The target is a DUF3850 domain-containing protein from Bacillota: MKEHSLKLRQPYYADVESGKKTFEIRKADRNYEVGDVLILEEVECANDLSYRFTGRNLLRRIVYITDFMQRAGYVVLGLEPYCDDYNVGSESLTTVDEVTAYDPHVDKV

The starting binder is a nanobody, numbered sequentially: QVQLVESGGGLVQAEGSLRLSCLVSGDVKRIILLGWYRQAPGKQREFVARITSDDDIVYADSVRGRFTISKDNSKKTLYLQMGSLQPEDTAVYYCRLQNSRSYWGQGTQVTVSS

This is the structural model for those sequences.
């Protein structure tokens, strides 16, 4: 299992947090695999056009990967909330244990 | 039963240094993300720094170059070395562990006098 840190602008971060957005479209500039963890880090655009981390983070697990009908070098990552109790590597998703979902809030910064 | 206990806070003069510690205890299955946050009186809690299991580090702009985050996996301890402290660094400092849940410590007071 690998961990991938990815920046996510505030509007898209909010959509993932609320559950509206359950996927990421990313350049395959690293080896994404089913079972890997995404650390999605909220960023805001500063006045000098740089990105500043807000300190809010979400953890998601990759459960599906496809490049179907994507531009070359891009993939769609299907995501679920990360759970410590899952055994997701090469194992079937039909054996995924449902664990209690928590509401992991970082104070608004 | 995961608990986080901060220590190392106190009163220090401007330009001084402090080292904060956060002991992670209990049955922690996996540590993915550890961080420091702070809250000054009348302000919202703000991000200070975080470190991943792979030692990838991010700092808030306000502390970059003055603070150093680190961890000792064998001791299950997160550290924050704070240097060149200024009065605006006065706050309660909290450690955070994030995996499938988010865990917070009780906080430790840091007061920087001029």
């Amino acid at each position: 299992m690998k961990e991938h840190s990815l920046k996510l602008r505030q509007p898209y971060y909010a959509d993932v947090e609320s559950g509206k957005k359950t996927f990421e479209i990313r350049k395959a500039d690293r080896n994404y695999e089913v079972g890997d963890v995404l650390i999605l880090e909220e960023v805001e655009c500063a006045n000098d056009l740089s990105y500043r981390f807000t300190g809010r983070n979400l953890l998601r697990r990759i459960v599906y990967i496809t490049d179907f009908m994507q531009r070359a070098g891009y993939v769609v990552l299907g995501l679920e909330p990360y759970c410590d109790d899952y055994n997701v590597g090469s194992e079937s998703l039909t054996t995924v244990d449902e664990v209690t979902a928590y509401d992991p809030h970082v104070d608004k910064v | 039963q995961v608990q986080l206990v901060e220590s190392g806070g106190g009163l220090v003069q401007a330009e001084g240094s402090l080292r904060l510690s956060c002991l992670v205890s209990g049955d922690v299955k996996r540590i993915i993300l550890l961080g420091w946050y702070r809250q000054a009186p009348g302000k919202q809690r703000e991000f200070v720094a975080r470190i991943t299991s792979d030692d990838d580090i991010v700092y808030a702009d306000s502390v970059r170059g003055r603070f150093t985050i680190s961890k000792d996996n064998s001791k299950k301890t997160l550290y924050l070395q704070m240097g060149s402290l200024q009065p605006e660094d006065t706050a309660v400092y909290y450690c955070r562990l994030q995996n499938s849940r988010s865990y917070w410590g009780q906080g430790t007071q840091v007061t920087v006098s001029s």

All structures and outcomes here are computer predictions, and none has been checked by experiment.

## Mutant 1

What does Ser53Asn + Gln98Leu + Ser100Ala do to the binder? It comes out ahead in the prediction and becomes the parent sequence. In CDR2, Asn53 preserves a hydrogen bond to target Glu3. In CDR3, Leu98 and Ala100 give up hydrogen bonds but still pack against target Leu59 and Tyr82, respectively, while binder Arg96 gains a bond to target Asn57. Nonpolar side chains may suit these greasy neighbours, though no replacement is isolated.

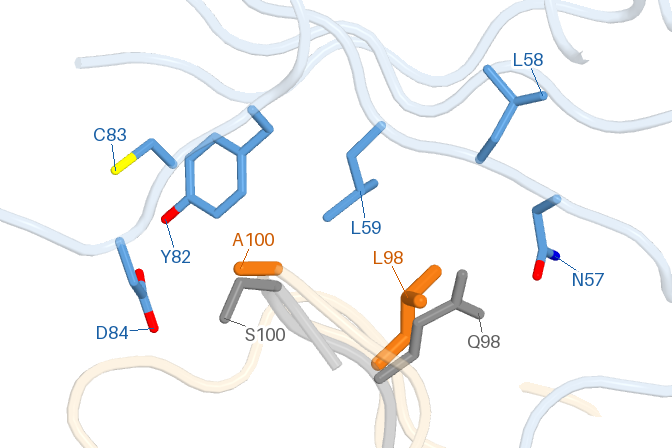
Ser100Ala and Gln98Leu near target Asn57, Leu59, Tyr82 and Asp84, with old side chains gray, new ones orange and target residues blue. Here and below, any dashes link polar atoms that lie close in one sampled model; only those that persist from model to model count as bonds in the text.

## Mutant 2

How does Asp56Thr + Val58Gly + Arg101His fare? It falls far behind in the prediction. Glycine removes most of binder Val58's packing on target Phe53, and the shifted binder loses its Lys29 salt bridge to target Asp85. Thr56 and His101 offer little in return.

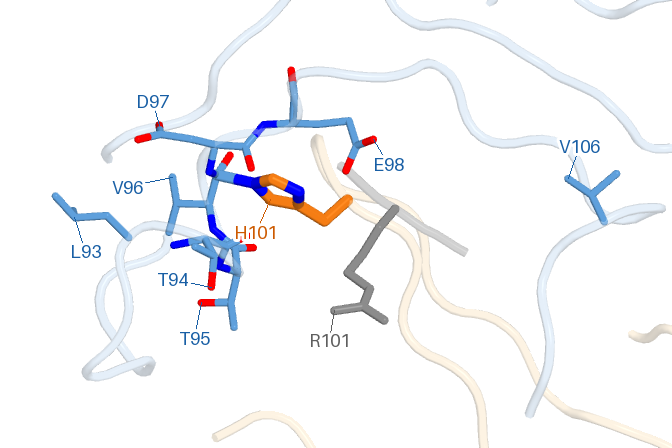
Arg101His near target Leu93 and Asp97.

## Mutant 3

What about Arg30Tyr + Val58Tyr + Asn99Gly? This mutant underperforms badly in silico, with no reliable binding arrangement. Tyrosine cannot reproduce Arg30's salt bridge to target Glu3, which may matter, but the failure cannot be assigned to one replacement.

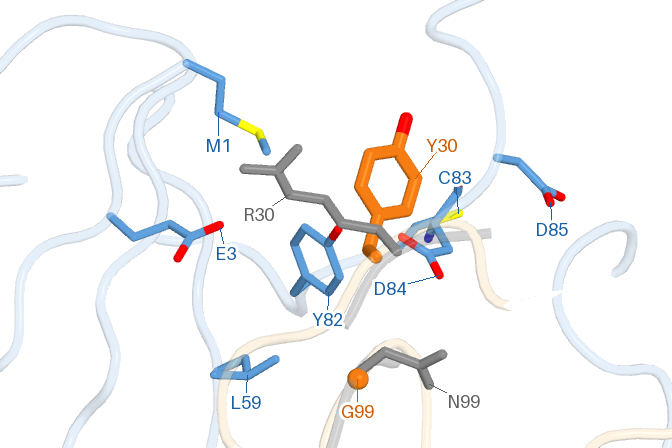
Arg30Tyr and Asn99Gly, overlaid on the parent's pose, near target Met1, Glu3 and Asp84.

## Mutant 4

Does Leu33Val + Leu98Lys help? No, it comes out behind in the prediction. Binder Val33 gains packing on target Ile39, and Lys98 still lies against target Leu59. Placing a charge beside that hydrophobic side chain is a plausible cost.

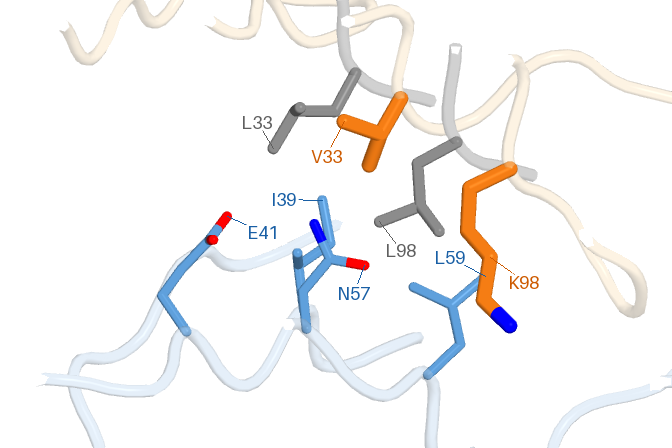
Leu98Lys and Leu33Val near target Ile39, Asn57 and Leu59.

## Mutant 5

Where does Leu33Gly + Leu98Ile + Arg101Lys land? It underperforms the parent sequence in silico. Gly33 loses an already faint contact, and Ile98 only grazes target Leu59, perhaps because it branches closer to the backbone than leucine. Lys101 gains a backbone hydrogen bond to target Asp84, but the binder's salt bridge to target Asp85 disappears.

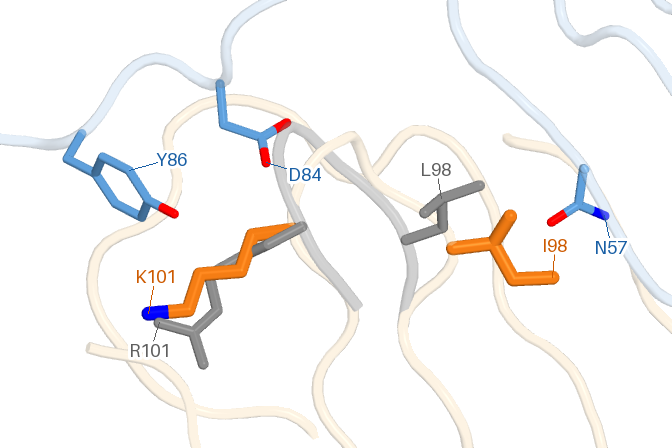
Arg101Lys and Leu98Ile near target Asn57, Asp84 and Tyr86, with the old binder overlaid on the new pose.

## Mutant 6

What happens with Ile31Phe + Asn99Gly? The pair outperforms the parent sequence in silico and takes its place. Position 31 has no lasting contact before or after, and Gly99 surrenders a hydrogen bond to target Asp84. The gain may come from repositioning: binder Val2 and Val28 now pack on target Tyr86, and Arg96 bonds to the backbone of target Asn57.

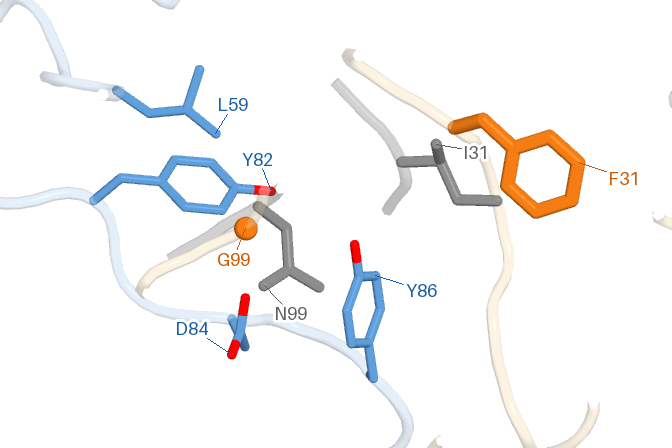
Asn99Gly and Ile31Phe near target Tyr82, Asp84 and Tyr86, with the old binder overlaid on the new pose.

## Mutant 7

Is Leu98Tyr + Ala100Asn + Arg101Tyr an improvement? It comes out far behind in the prediction, and its placement is uncertain. In the parent sequence, Leu98 rests on target residues 57–59 and Ala100 on 82–84. Larger, more polar side chains may fit these spots poorly.

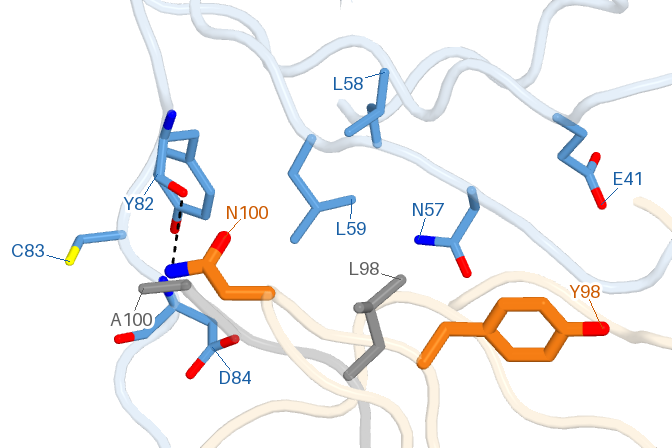
Ala100Asn and Leu98Tyr near target Asn57, Leu59, Tyr82 and Asp84.

## Mutant 8

And Val28Ile + Gly99Phe + Arg101Val? In silico, it underperforms by a wide margin. Phe99 packs on target Asp84, but Ile28 and Val101 lose their predecessors' packing on target Tyr86 and Val99, respectively. A bulky ring replacing glycine may disturb the pose that mutant 6 adopted.

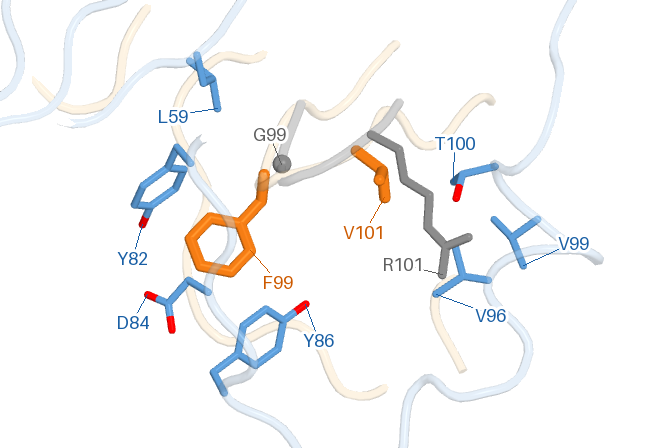
Gly99Phe and Arg101Val near target Asp84, Tyr86 and Val99.

## Mutant 9

What comes of Asn53Ser + Leu98Trp + Ala100Ser? The prediction puts it far behind. The serines restore hydrogen bonds to target Glu3 and Asp84. However, Trp98 loses the packing on target Leu58 and Leu59, and binder Arg96 lets go of target Asn57, losses that appear to outweigh the new bonds.

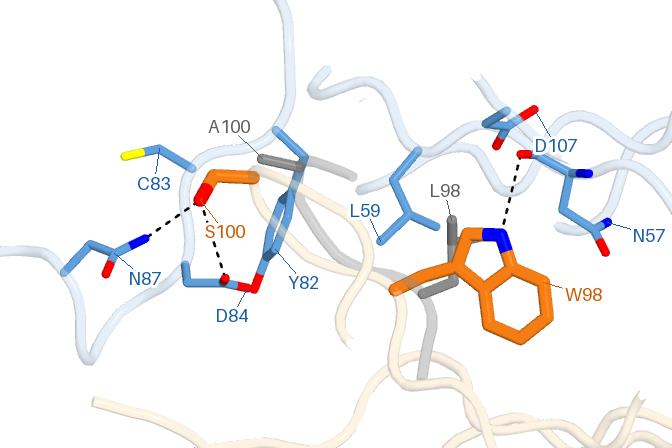
Ala100Ser and Leu98Trp near target Asn57, Leu59 and Asp84.

## Mutant 10

How does Leu34Met + Thr52Leu compare? It underperforms in silico. Leu52 packs on target Ile39, which threonine only brushed, while position 34 stays out of contact. The binder shifts, losing its packing on target Tyr86 and Arg96's bond to the backbone of target Asn57.

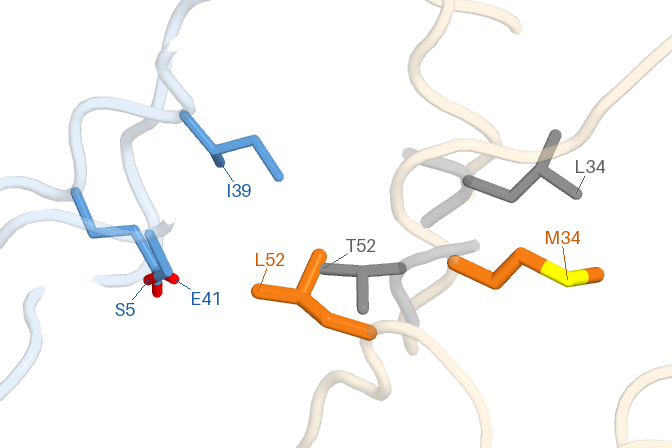
Thr52Leu and Leu34Met near target Ser5, Ile39 and Glu41.

## Mutant 11

What if the combination is Thr52Leu + Asp54Ser + Arg101Lys? It comes out ahead in the prediction, and all three replacements are carried forward. Leu52 again meets target Ile39, Ser54 removes a negative charge near target Glu3, and Lys101 has no stable contact. Binder Asp27 gains a hydrogen bond to target Ser90. Charge relief may help; Leu52 and Lys101 each appeared in a losing mutant, so their value may depend on context.

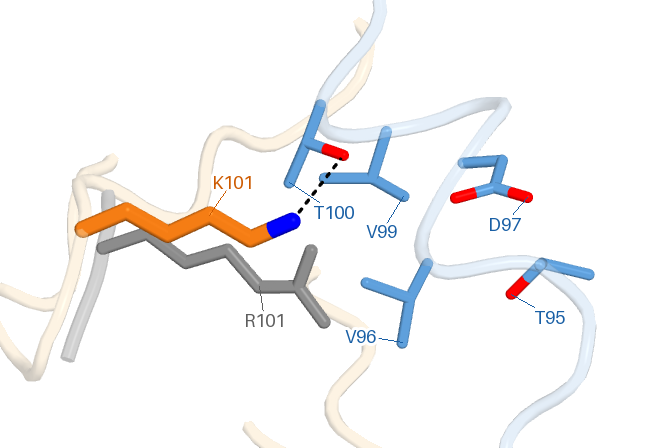
Arg101Lys near target Asp97 and Val99.

## Mutant 12

What does Arg30Asn + Arg50Ala bring? It underperforms severely in silico, yielding no dependable pose. Arg30 packed on target Met1, and Arg50 formed a salt bridge with target Glu41. Removing two positive charges facing an acid-rich surface is a likely explanation.

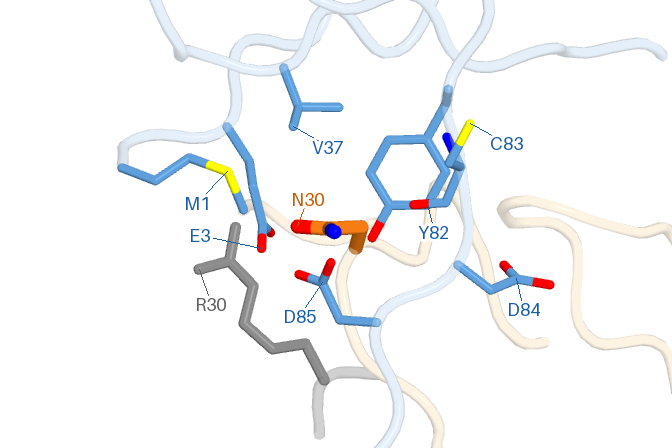
Arg30Asn, overlaid on the parent's pose, near target Met1, Glu3 and Asp84.

## Mutant 13

How about Asp27Gln + Arg50Gln + Arg96Asn? This one lands far behind in the prediction and cannot be placed with confidence. It alters three polar anchors together: Asp27 at target Asn87 and Ser90, Arg50 at target Glu41, and Arg96 at target Asn57. Neutral amides may lack the required charge or reach.

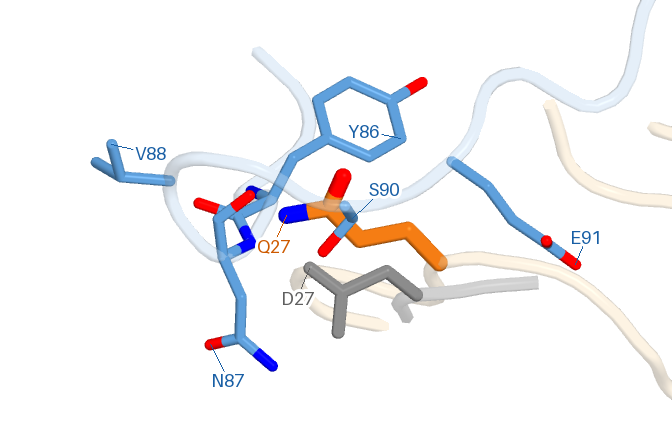
Asp27Gln, overlaid on the parent's pose, near target Asn87 and Ser90.

## Mutant 14

Where does Ile32Thr + Leu52Gln + Asn53Ser lead? It comes out far behind in the prediction. Thr32 abandons isoleucine's packing on target Glu3, Ile39, Leu59 and Tyr82. The binder docks differently, with Gln52 and Ser53 hydrogen-bonding to target Glu41. These bonds seem a poor substitute for hydrophobic contact.

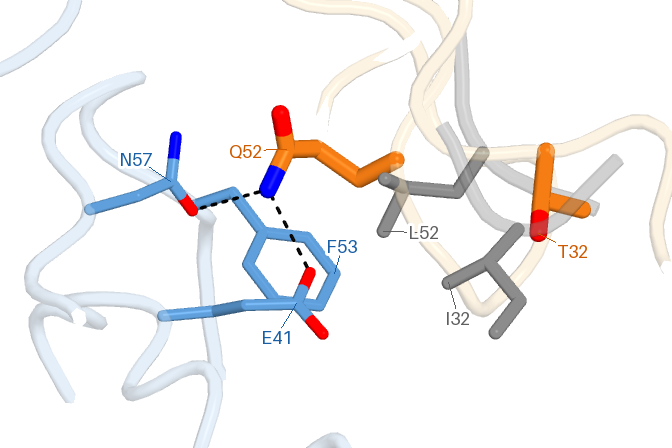
Leu52Gln and Ile32Thr near target Glu41, Phe53 and Asn57, with the old binder overlaid on the new pose.

## Mutant 15

What is the effect of Gly26Asn + Tyr103Asp? The mutant greatly underperforms in silico. Position 26 remains out of contact, whereas Asp103 loses tyrosine's packing and hydrogen bond with target Asp84. Repulsion between the two acids may contribute.

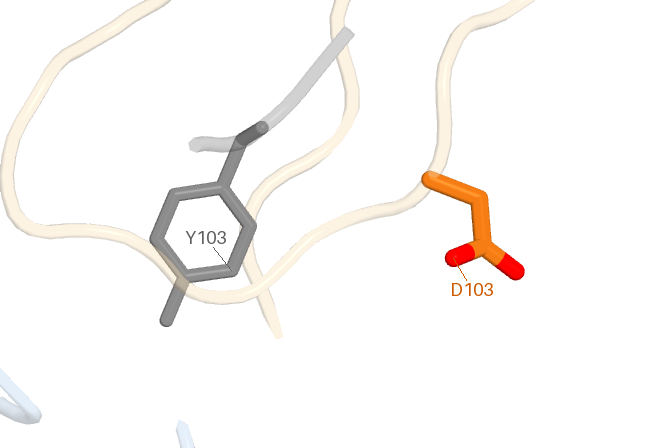
Tyr103Asp, with the old binder overlaid on the new pose and no target residue close enough to draw.

## Mutant 16

Does Asp27Val + Ile32Tyr + Asn53Tyr pay off? No, it ends up far behind in the prediction. Tyr32 adds a hydrogen bond to target Tyr82, and Tyr53 one to the backbone of target Glu3. But Val27 forfeits the bonds to target Asn87 and Ser90, and binder Leu52 leaves target Ile39, possibly displaced by the larger rings.

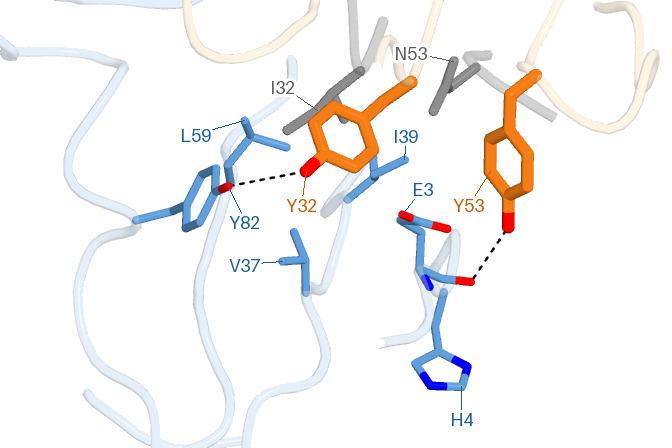
Ile32Tyr and Asn53Tyr near target Glu3, Ile39 and Tyr82.

## Mutant 17

What follows from Ile32Tyr + Leu33Gln + Tyr103Ile? It underperforms heavily in silico, with no trustworthy pose. Ile103 cannot supply tyrosine's hydrogen bond to target Asp84, and the other replacements alter residues that packed on target Ile39 and Asn57. Any of these could be responsible.

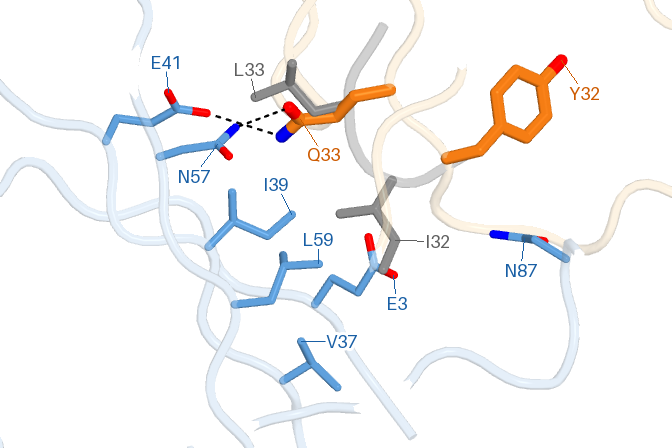
Ile32Tyr and Leu33Gln near target Ile39, Asn57 and Leu59.

## Mutant 18

How does Arg30Met + Asn53Arg + Val58Leu do? It comes out behind in the prediction. Arg53 gains a salt bridge to target Glu3, and Leu58 keeps the packing on target Phe53. However, Met30 leaves target Met1, and binder Asp61 loses its salt bridge to target Arg52, which may offset the gain.

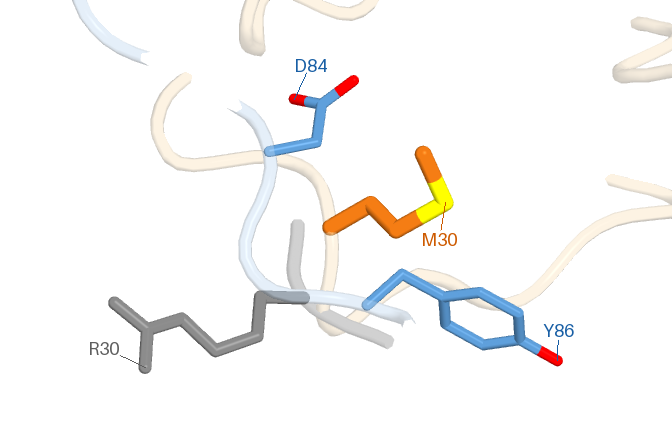
Arg30Met near target Asp84 and Tyr86, with the old binder overlaid on the new pose.

## Mutant 19

What do we get from Leu33Ile + Leu98Tyr + Lys101Phe? In silico, it underperforms by a large margin. Ile33 and Phe101 gain packing on target Ile39 and Tyr86, respectively. Tyr98 bonds to the backbone of target Asn57 as binder Arg96 loses that bond, and Ala100 and Tyr103 both lose hydrogen bonds to target Asp84. The added bulk may unseat CDR3.

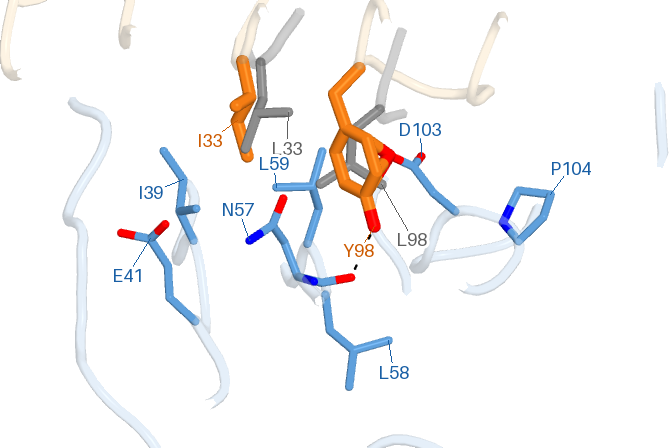
Leu98Tyr and Leu33Ile near target Ile39, Asn57 and Leu59.

## What the target wants

The best design is mutant 11, which combines its replacements with those of mutants 1 and 6: QVQLVESGGGLVQAEGSLRLSCLVSGDVKRFILLGWYRQAPGKQREFVARILNSDDIVYADSVRGRFTISKDNSKKTLYLQMGSLQPEDTAVYYCRLLGAKSYWGQGTQVTVSS

It comes out far ahead of the starting binder in the prediction, with a confidently modelled interface.

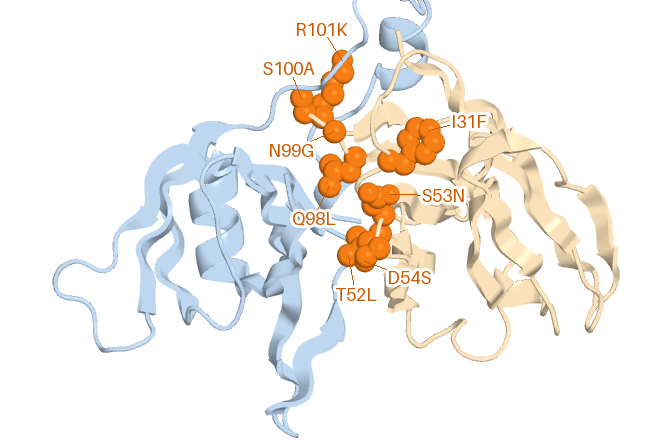
The final complex, with the target pale blue, the binder pale orange and the changed side chains as orange spheres.

Although no replacement was tried alone, the predictions favor medium-sized aliphatic side chains against the target's strands. Binder Ile32 covers target Ile39, Leu59 and Tyr82, Leu98 lies along target residues 57–59, and Leu52 and Val58 meet target Ile39 and Phe53, respectively. Small residues, Gly99 and Ala100, appear to suit the loop around target Asp84.

They also favor keeping the polar anchors: binder Arg50 with target Glu41, Arg96 with target Asn57, Asp27 with target Asn87 and Ser90, and Tyr103 with target Asp84. Every mutant replacing binder Arg30 also falls behind.

The predictions argue against aromatic bulk at binder positions 32, 98 and 99, a charge at 98, an acid at 103 and probably 54, and giving up hydrophobic packing for extra hydrogen bonds.